# Shaping a minibinder against a DUF4123 domain-containing protein

The starting design was a 63-residue minibinder that met its target, a DUF4123 domain-containing protein, with an N-terminal tail and one face of a sheet. All structures and binding outcomes here were computed, not measured.

Target sequence: MSFKNQNLESFIANHHKDGQLFLLVDGAQIDHGHISNLEDLYGDCFYLFQGTYEEEAYQYGPILFDLSQLNLKQVESQIKLMKSKDSMILIKSKLDIKQLKNKLLEKLYIELDDGGIGILRYYDPRVLNRLSLIFTSEQKKQLLEGFESISFMLNELSYELKYND

Starting binder: MIKMPKPEKFEVEGGTIILYERPGYNAALLEPDNGSPLQAFKYKKNEESLLKTIEKILNILAQ

Backbone model:
Amino acid sequence: MSFKNQNLESFIANHHKDGQLFLLVDGAQIDHGHISNLEDLYGDCFYLFQGTYEEEAYQYGPILFDLSQLNLKQVESQIKLMKSKDSMILIKSKLDIKQLKNKLLEKLYIELDDGGIGILRYYDPRVLNRLSLIFTSEQKKQLLEGFESISFMLNELSYELKYND
Amino acid sequence: MIKMPKPEKFEVEGGTIILYERPGYNAALLEPDNGSPLQAFKYKKNEESLLKTIEKILNILAQ
Repeated sequence: MSFKNQNLESFIANHHKDGQLFLLVDGAQIDHGHISNLEDLYGDCFYLFQGTYEEEAYQYGPILFDLSQLNLKQVESQIKLMKSKDSMILIKSKLDIKQLKNKLLEKLYIELDDGGIGILRYYDPRVLNRLSLIFTSEQKKQLLEGFESISFMLNELSYELKYND
Repeated sequence: MIKMPKPEKFEVEGGTIILYERPGYNAALLEPDNGSPLQAFKYKKNEESLLKTIEKILNILAQ
């Protein structure tokens, strides 16, 4: 898995036309009015916690948008949002939205050392950055299963996680 | 399901050191108080390697 700075503008511009780009937003870090703006921009969102044991917190969990059909204005808007917010993660994947949701849900729970079950907050850029630094190669492979890459901004730096680096 | 060992956190002057036990080499994560980017250091599963890694981190924080 390689960890490198890359031009976010170039990444979005190169991949939005492939029909394989998705946005994951940490609902705990974003104003709910911004979710409405994102729905205006990209269409209906999917609250990953709805229909799960985490349903009561659905507004503060991961929120998924399909970015497969962006026009140039939407590309420009998303670039600005990513540069101004540390609450957004881009996923490139050949999976359709239903398959992607299932993969994201499969990765949501982790086993703790005391045998308990915790939530892996992979939708929070702060957590994802830490995971990229501390995960073994096998754990990174499990995290990226089904995805070609995960990209995000954190503290004005751009990050990308890829399989087999 | 990914298995996560419990990390060990240590507050020091200038930041936090977080130790993760892993297969193979362990990892030490430096989280500076001043907002500088996180850094990670691999160390072998022995006391000498751990102490050398902590010393390296403390020297970074003292700069």

The tail ran alongside a target strand, with binder I2 and M4 making backbone hydrogen bonds to target E111. The sheet covered a helical patch formed by target R130, L133 and I134.

## The tail and the sheet face

In round 1, grafting M1Y+K6Y onto the starting design greatly loosened its predicted grip. Binder M1 had rested against target Y109, I110, E111 and I117, while binder K6 made a backbone hydrogen bond to target D113. The variant had no reliable pose. Rigid rings may fit poorly where flexible chains had been, but neither mutation was tested alone.

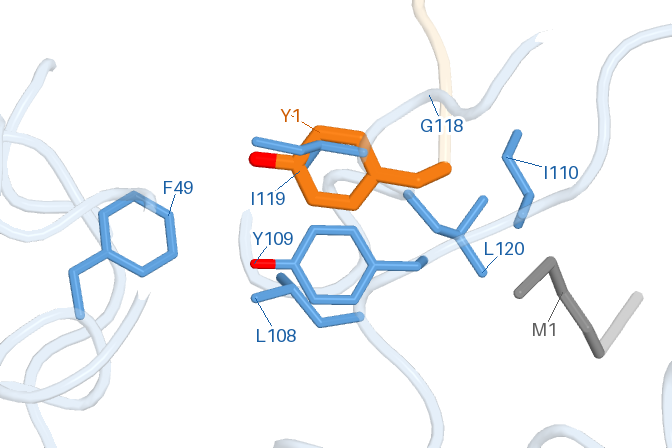
M1Y overlaid on the earlier pose near target Y109 and I110, with the old side chain gray, the new one orange and target residues blue. Only one of the repeated predictions is pictured each time, with dashes for its possible hydrogen bonds; a bond that most other predictions lack is treated as absent in the text.

Round 2's M4L+Y20A variant was predicted to bind far less strongly. Binder M4 had nestled against target I110 and F135, and binder Y20 against target I134. No trustworthy complex emerged. Leucine branches where methionine does not, and alanine removes a whole ring, so either could have spoiled the hydrophobic fit.

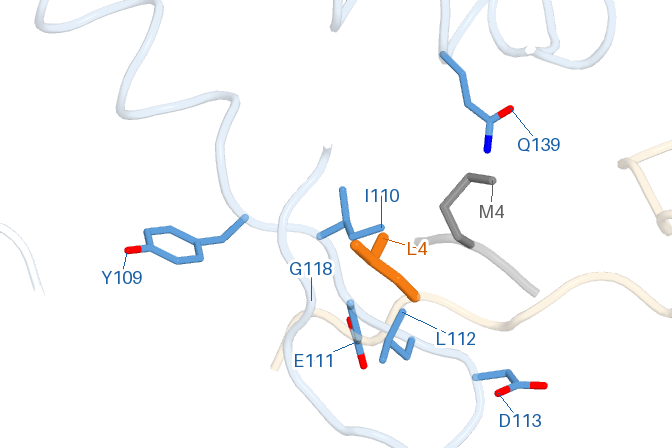
M4L superimposed on the earlier pose, beside target I110, E111 and L112.

With E31W+A40L in round 3, computed binding went down sharply. Binder E31 had formed a salt bridge with target R130, and binder A40 had touched target L133. The variant's placement was uncertain, but tryptophan cannot supply that charge, and leucine may have crowded a space suited to alanine.

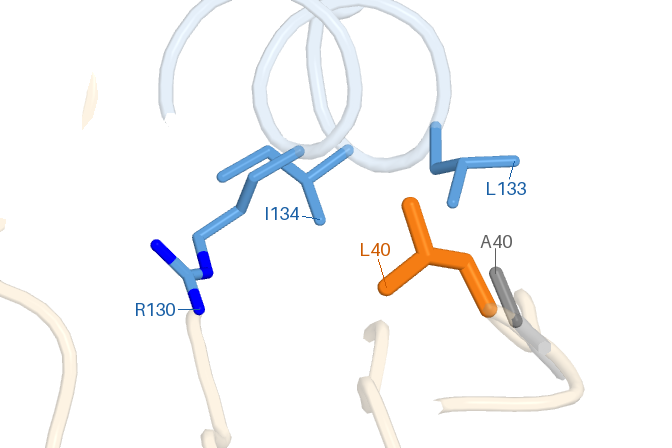
A40L laid over the earlier pose, with target R130, L133 and I134.

For E31I+L38R in round 4, modelled affinity was much lower than the running best's. The mutations removed the acid paired with target R130 and the leucine lying against target L133, and no convincing pose remained. Adding an arginine near the target's own plausibly turned attraction into repulsion.

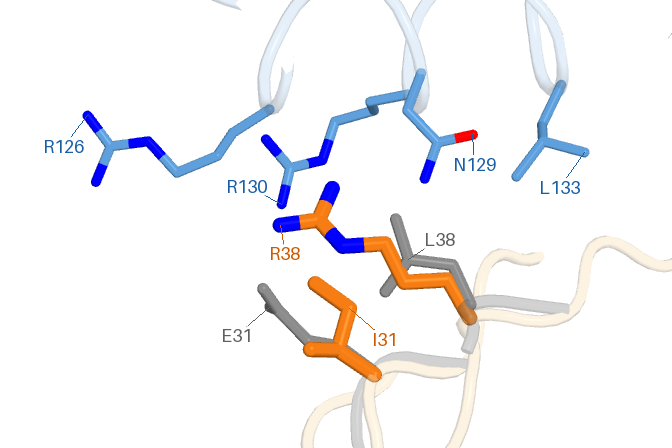
E31I+L38R on the earlier pose, near target R126, N129, R130 and L133.

In round 5's K6R+E31K variant, predicted recognition of the target was far poorer. New contacts could not be assigned. Arginine could in principle keep binder K6's backbone bond to target D113, so the charge reversal facing target R130 was the likelier cause, though it was not isolated.

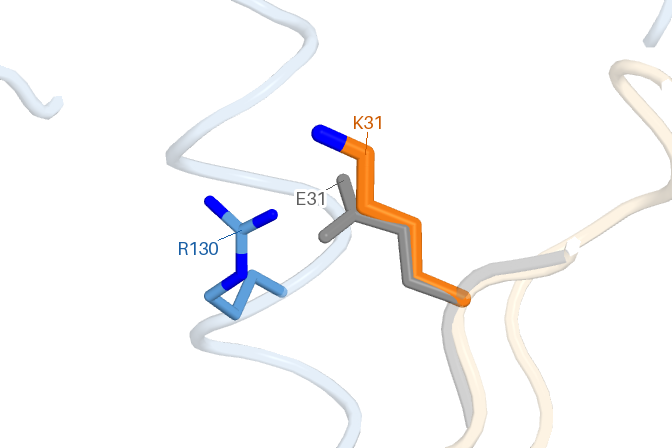
E31K overlaid on the earlier pose beside target R130.

Round 6 tested K3H+P5N, and the computed verdict was strongly detrimental. Binder K3 had leaned on target E111 and made a backbone hydrogen bond to target Q139, while binder P5 only grazed target D113. With no dependable pose, one can only suggest that lysine's reach and charge, or proline's stiffness, had helped position the tail.

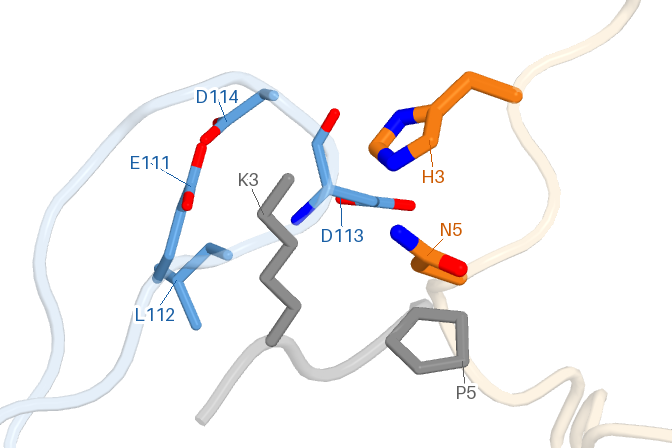
K3H+P5N on the earlier pose, alongside target E111, L112, D113 and D114.

In round 7, introducing I2T+L29N severely weakened the predicted hold on the target. Binder I2 had contacted target F135 and Q142, and binder L29 had covered target R130, L133 and I134. The variant could not be placed reliably, perhaps because small polar groups made poor partners for these largely greasy surfaces. The starting design remained the running best.

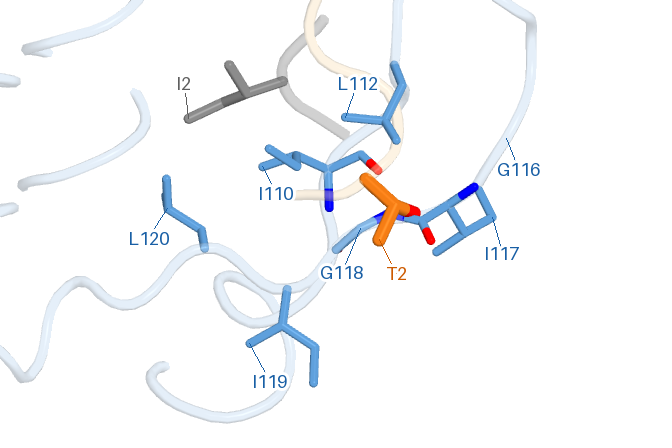
I2T superimposed on the earlier pose, near target I110, I117 and L120.

## The loops and neighbouring hydrophobic contacts

Round 8's Y25E+L38N variant was predicted to bind more strongly, and it became the running best. Binder L38 had lain against target L133, whereas the new asparagine hydrogen-bonded to target N129. Next door, binder P37 gained contact with target L157. Binder position 25 had no persistent target contact before or after. A short amide finding a polar partner was the more visible explanation, although Y25E may have contributed indirectly.

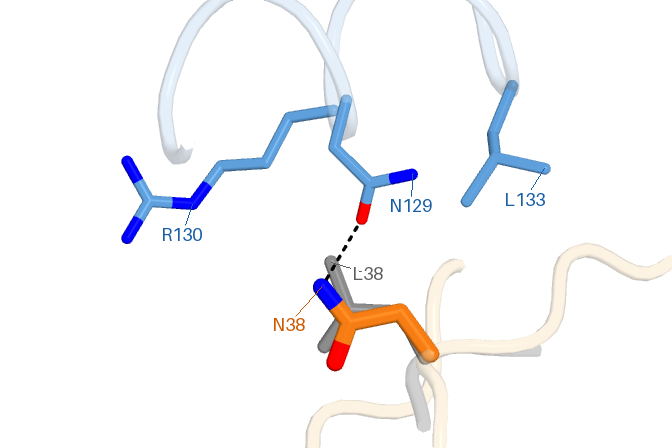
L38N with target N129, R130 and L133.

With K6A+L29A in round 9, expected binding fell steeply. Binder K6's backbone bond to target D113 could not be assessed, since no credible pose emerged. Alanine at binder position 29 was probably too short to cover target R130, L133 and I134 as leucine had, though losing the lysine may also have mattered.

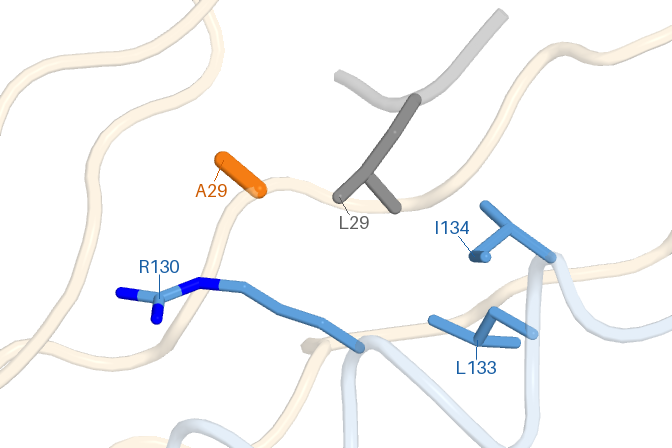
L29A laid over the earlier pose, facing target R130, L133 and I134.

For I2V+A40W in round 10, predicted affinity was far below that of the running best. Binder I2 had been touching target I110, F135 and Q142, with binder A40 against target L133. The new arrangement was unresolved. Valine may have underfilled its site, while tryptophan, like leucine earlier, may have overfilled the space at position 40.

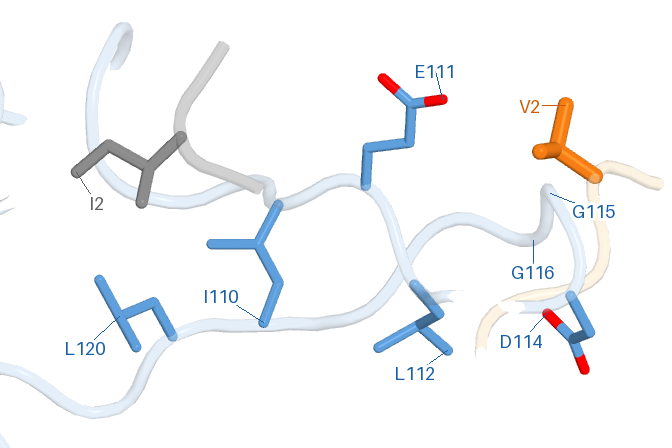
I2V on the earlier pose, near target I110, E111, L112 and L120.

In round 11's M4Y+K6Q variant, modelled recognition was much poorer than in the running best. Binder Y4 kept methionine's contacts with target I110 and L131 and its backbone bond to target E111, and also reached target F135. Binder Q6, however, lost the backbone bond to target D113 and merely brushed that residue and target L112. The larger ring might have displaced the tail, or lysine itself might have been needed.

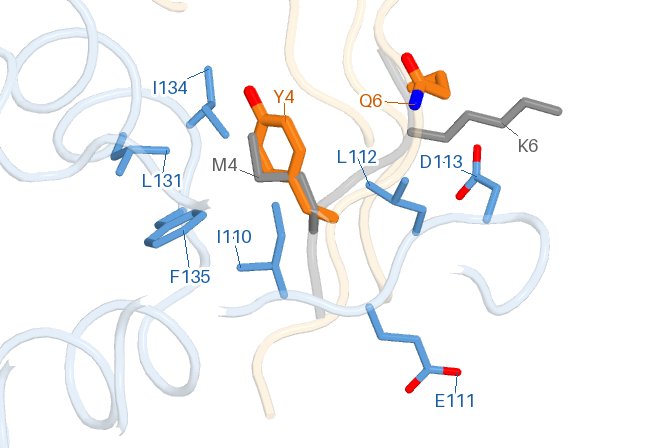
M4Y+K6Q among target I110, E111, L112, D113, L131 and F135.

Round 12 brought P5V+N38G, which was predicted to be highly detrimental. Binder V5 settled against target D113, which proline had only skimmed. Binder M4 gained a backbone bond to target D113, and binder K6 a salt bridge with target D114. However, binder G38 lost the hydrogen bond to target N129, and binder M4, L29 and P37 lost contact with target L131, L133 and L157, respectively. The new interactions along the tail apparently could not offset those losses, and both mutations may have made their loops floppier.

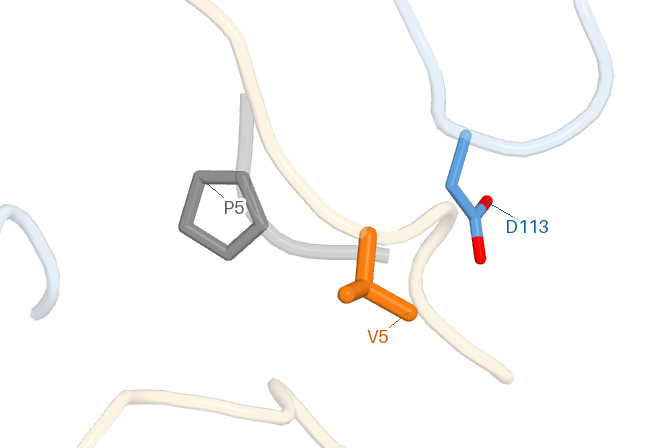
P5V beside target D113, with the old binder laid onto the new pose.

## The pocket around target F135 and the supporting strands

In round 13, grafting I2F+F10H onto the running best improved its predicted grip, and both mutations were carried forward. Binder F2 retained isoleucine's contacts with target I110, F135 and Q142 and the backbone bond to target E111, while extending to target K107, L120 and L143. Binder M4 lost contact with target L131, and binder position 10 had no steady partner either way. The ring plausibly filled the pocket more fully, but its effect was not separated from that of F10H.

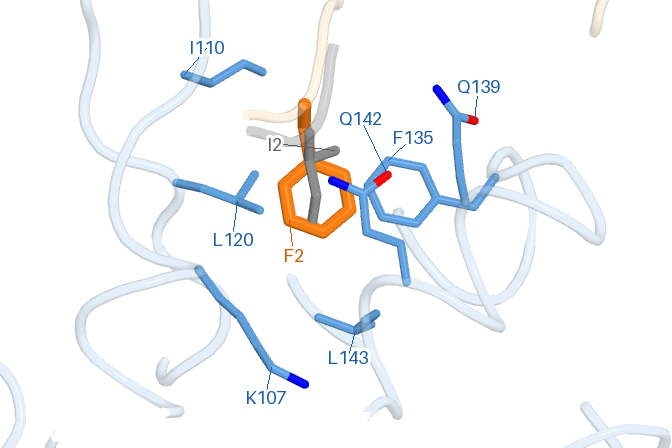
I2F surrounded by target K107, I110, L120, F135, Q142 and L143.

Round 14's F2H+R22L variant was expected to bind far more weakly. Binder F2 had occupied the pocket, while binder R22 hydrogen-bonded to the backbone of target I134 and rested on target T136. No reliable pose was found. Histidine may have been too polar for the pocket, and leucine's side chain cannot donate a hydrogen bond.

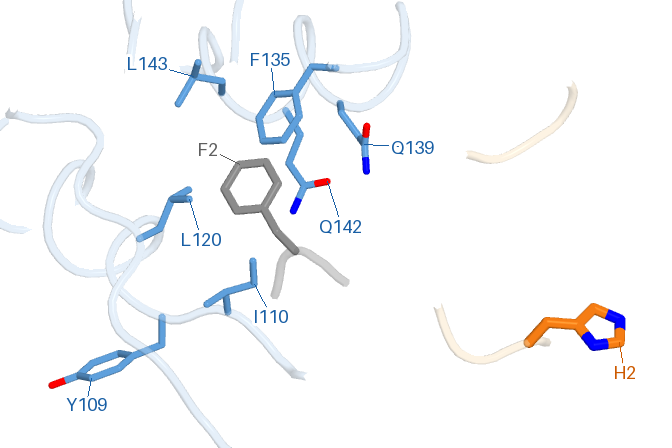
F2H overlaid on the earlier pose, among target L120, F135, Q142 and L143.

With K9E+I18T in round 15, computed binding went up, giving a new running best. Both positions lay in binder strands, and neither touched the target consistently before or after, so the contacts did not explain the gain. An effect on overall charge or on the sheet itself was possible.

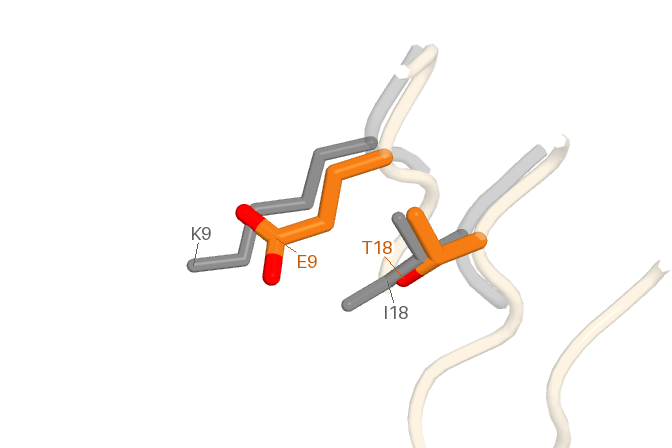
K9E+I18T, with no target residue close enough to be drawn.

For F2I+A27V in round 16, predicted affinity was similar to that of the running best, which was kept. Isoleucine gave up the ring's contacts with target K107, L120 and L143 but picked up target I110. Binder V27 pressed against target I134, which alanine had hardly reached. Binder M4 also gained a backbone bond to target D113, and binder E25 a contact with target T136. These gains may have balanced a less completely filled pocket.

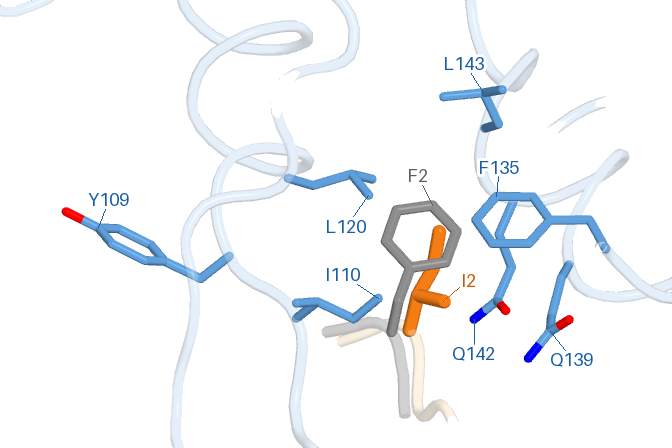
F2I with target I110, L120, F135, Q139, Q142 and L143.

## The whole interface

The best design came from round 15 and carried I2F+K9E+F10H+I18T+Y25E+L38N. It was predicted to bind far better than the start, with a confidently modelled interface.

Final binder: MFKMPKPEEHEVEGGTITLYERPGENAALLEPDNGSPNQAFKYKKNEESLLKTIEKILNILAQ

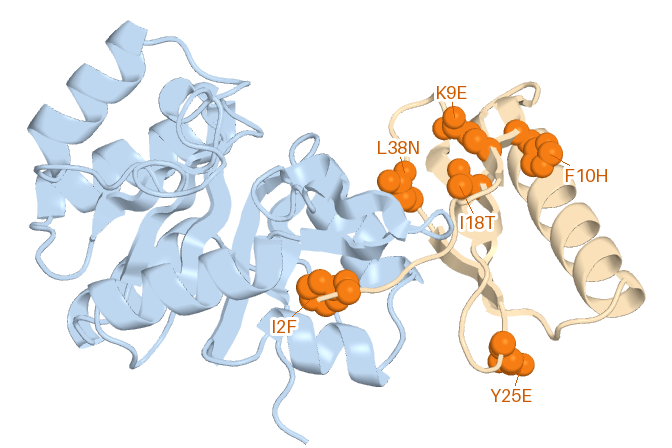
The final complex, with the target pale blue, the binder pale orange and side chains that differ from the start as orange spheres.

Because mutations came in pairs, the preferences at individual positions are inferences. Along the target strand, the predictions favored a tail with backbone bonds to target E111 and D113. That tail kept flexible, hydrophobic methionines at binder positions 1 and 4, lysines at 3 and 6, and proline at 5, with K6 also pairing with target D114 in the final design. Binder position 2 suited a large hydrophobe: phenylalanine, or isoleucine when accompanied by V27.

Over the target's helical patch, the predictions favored hydrophobic cover from binder Y20 and L29 beside a small A40. Around these sat polar partners: binder R22 for the backbone of target I134, binder E31 for target R130, and binder N38 for target N129.

The changes to avoid in the binder, judging by the pairs predicted to fare badly, were tyrosine at 1 or 4, polar residues at 2 or 29, alanine at 20 or 29, extra bulk at 40, replacement of the tail's lysines or proline, and loss of the matched polar groups at 22, 31 and 38.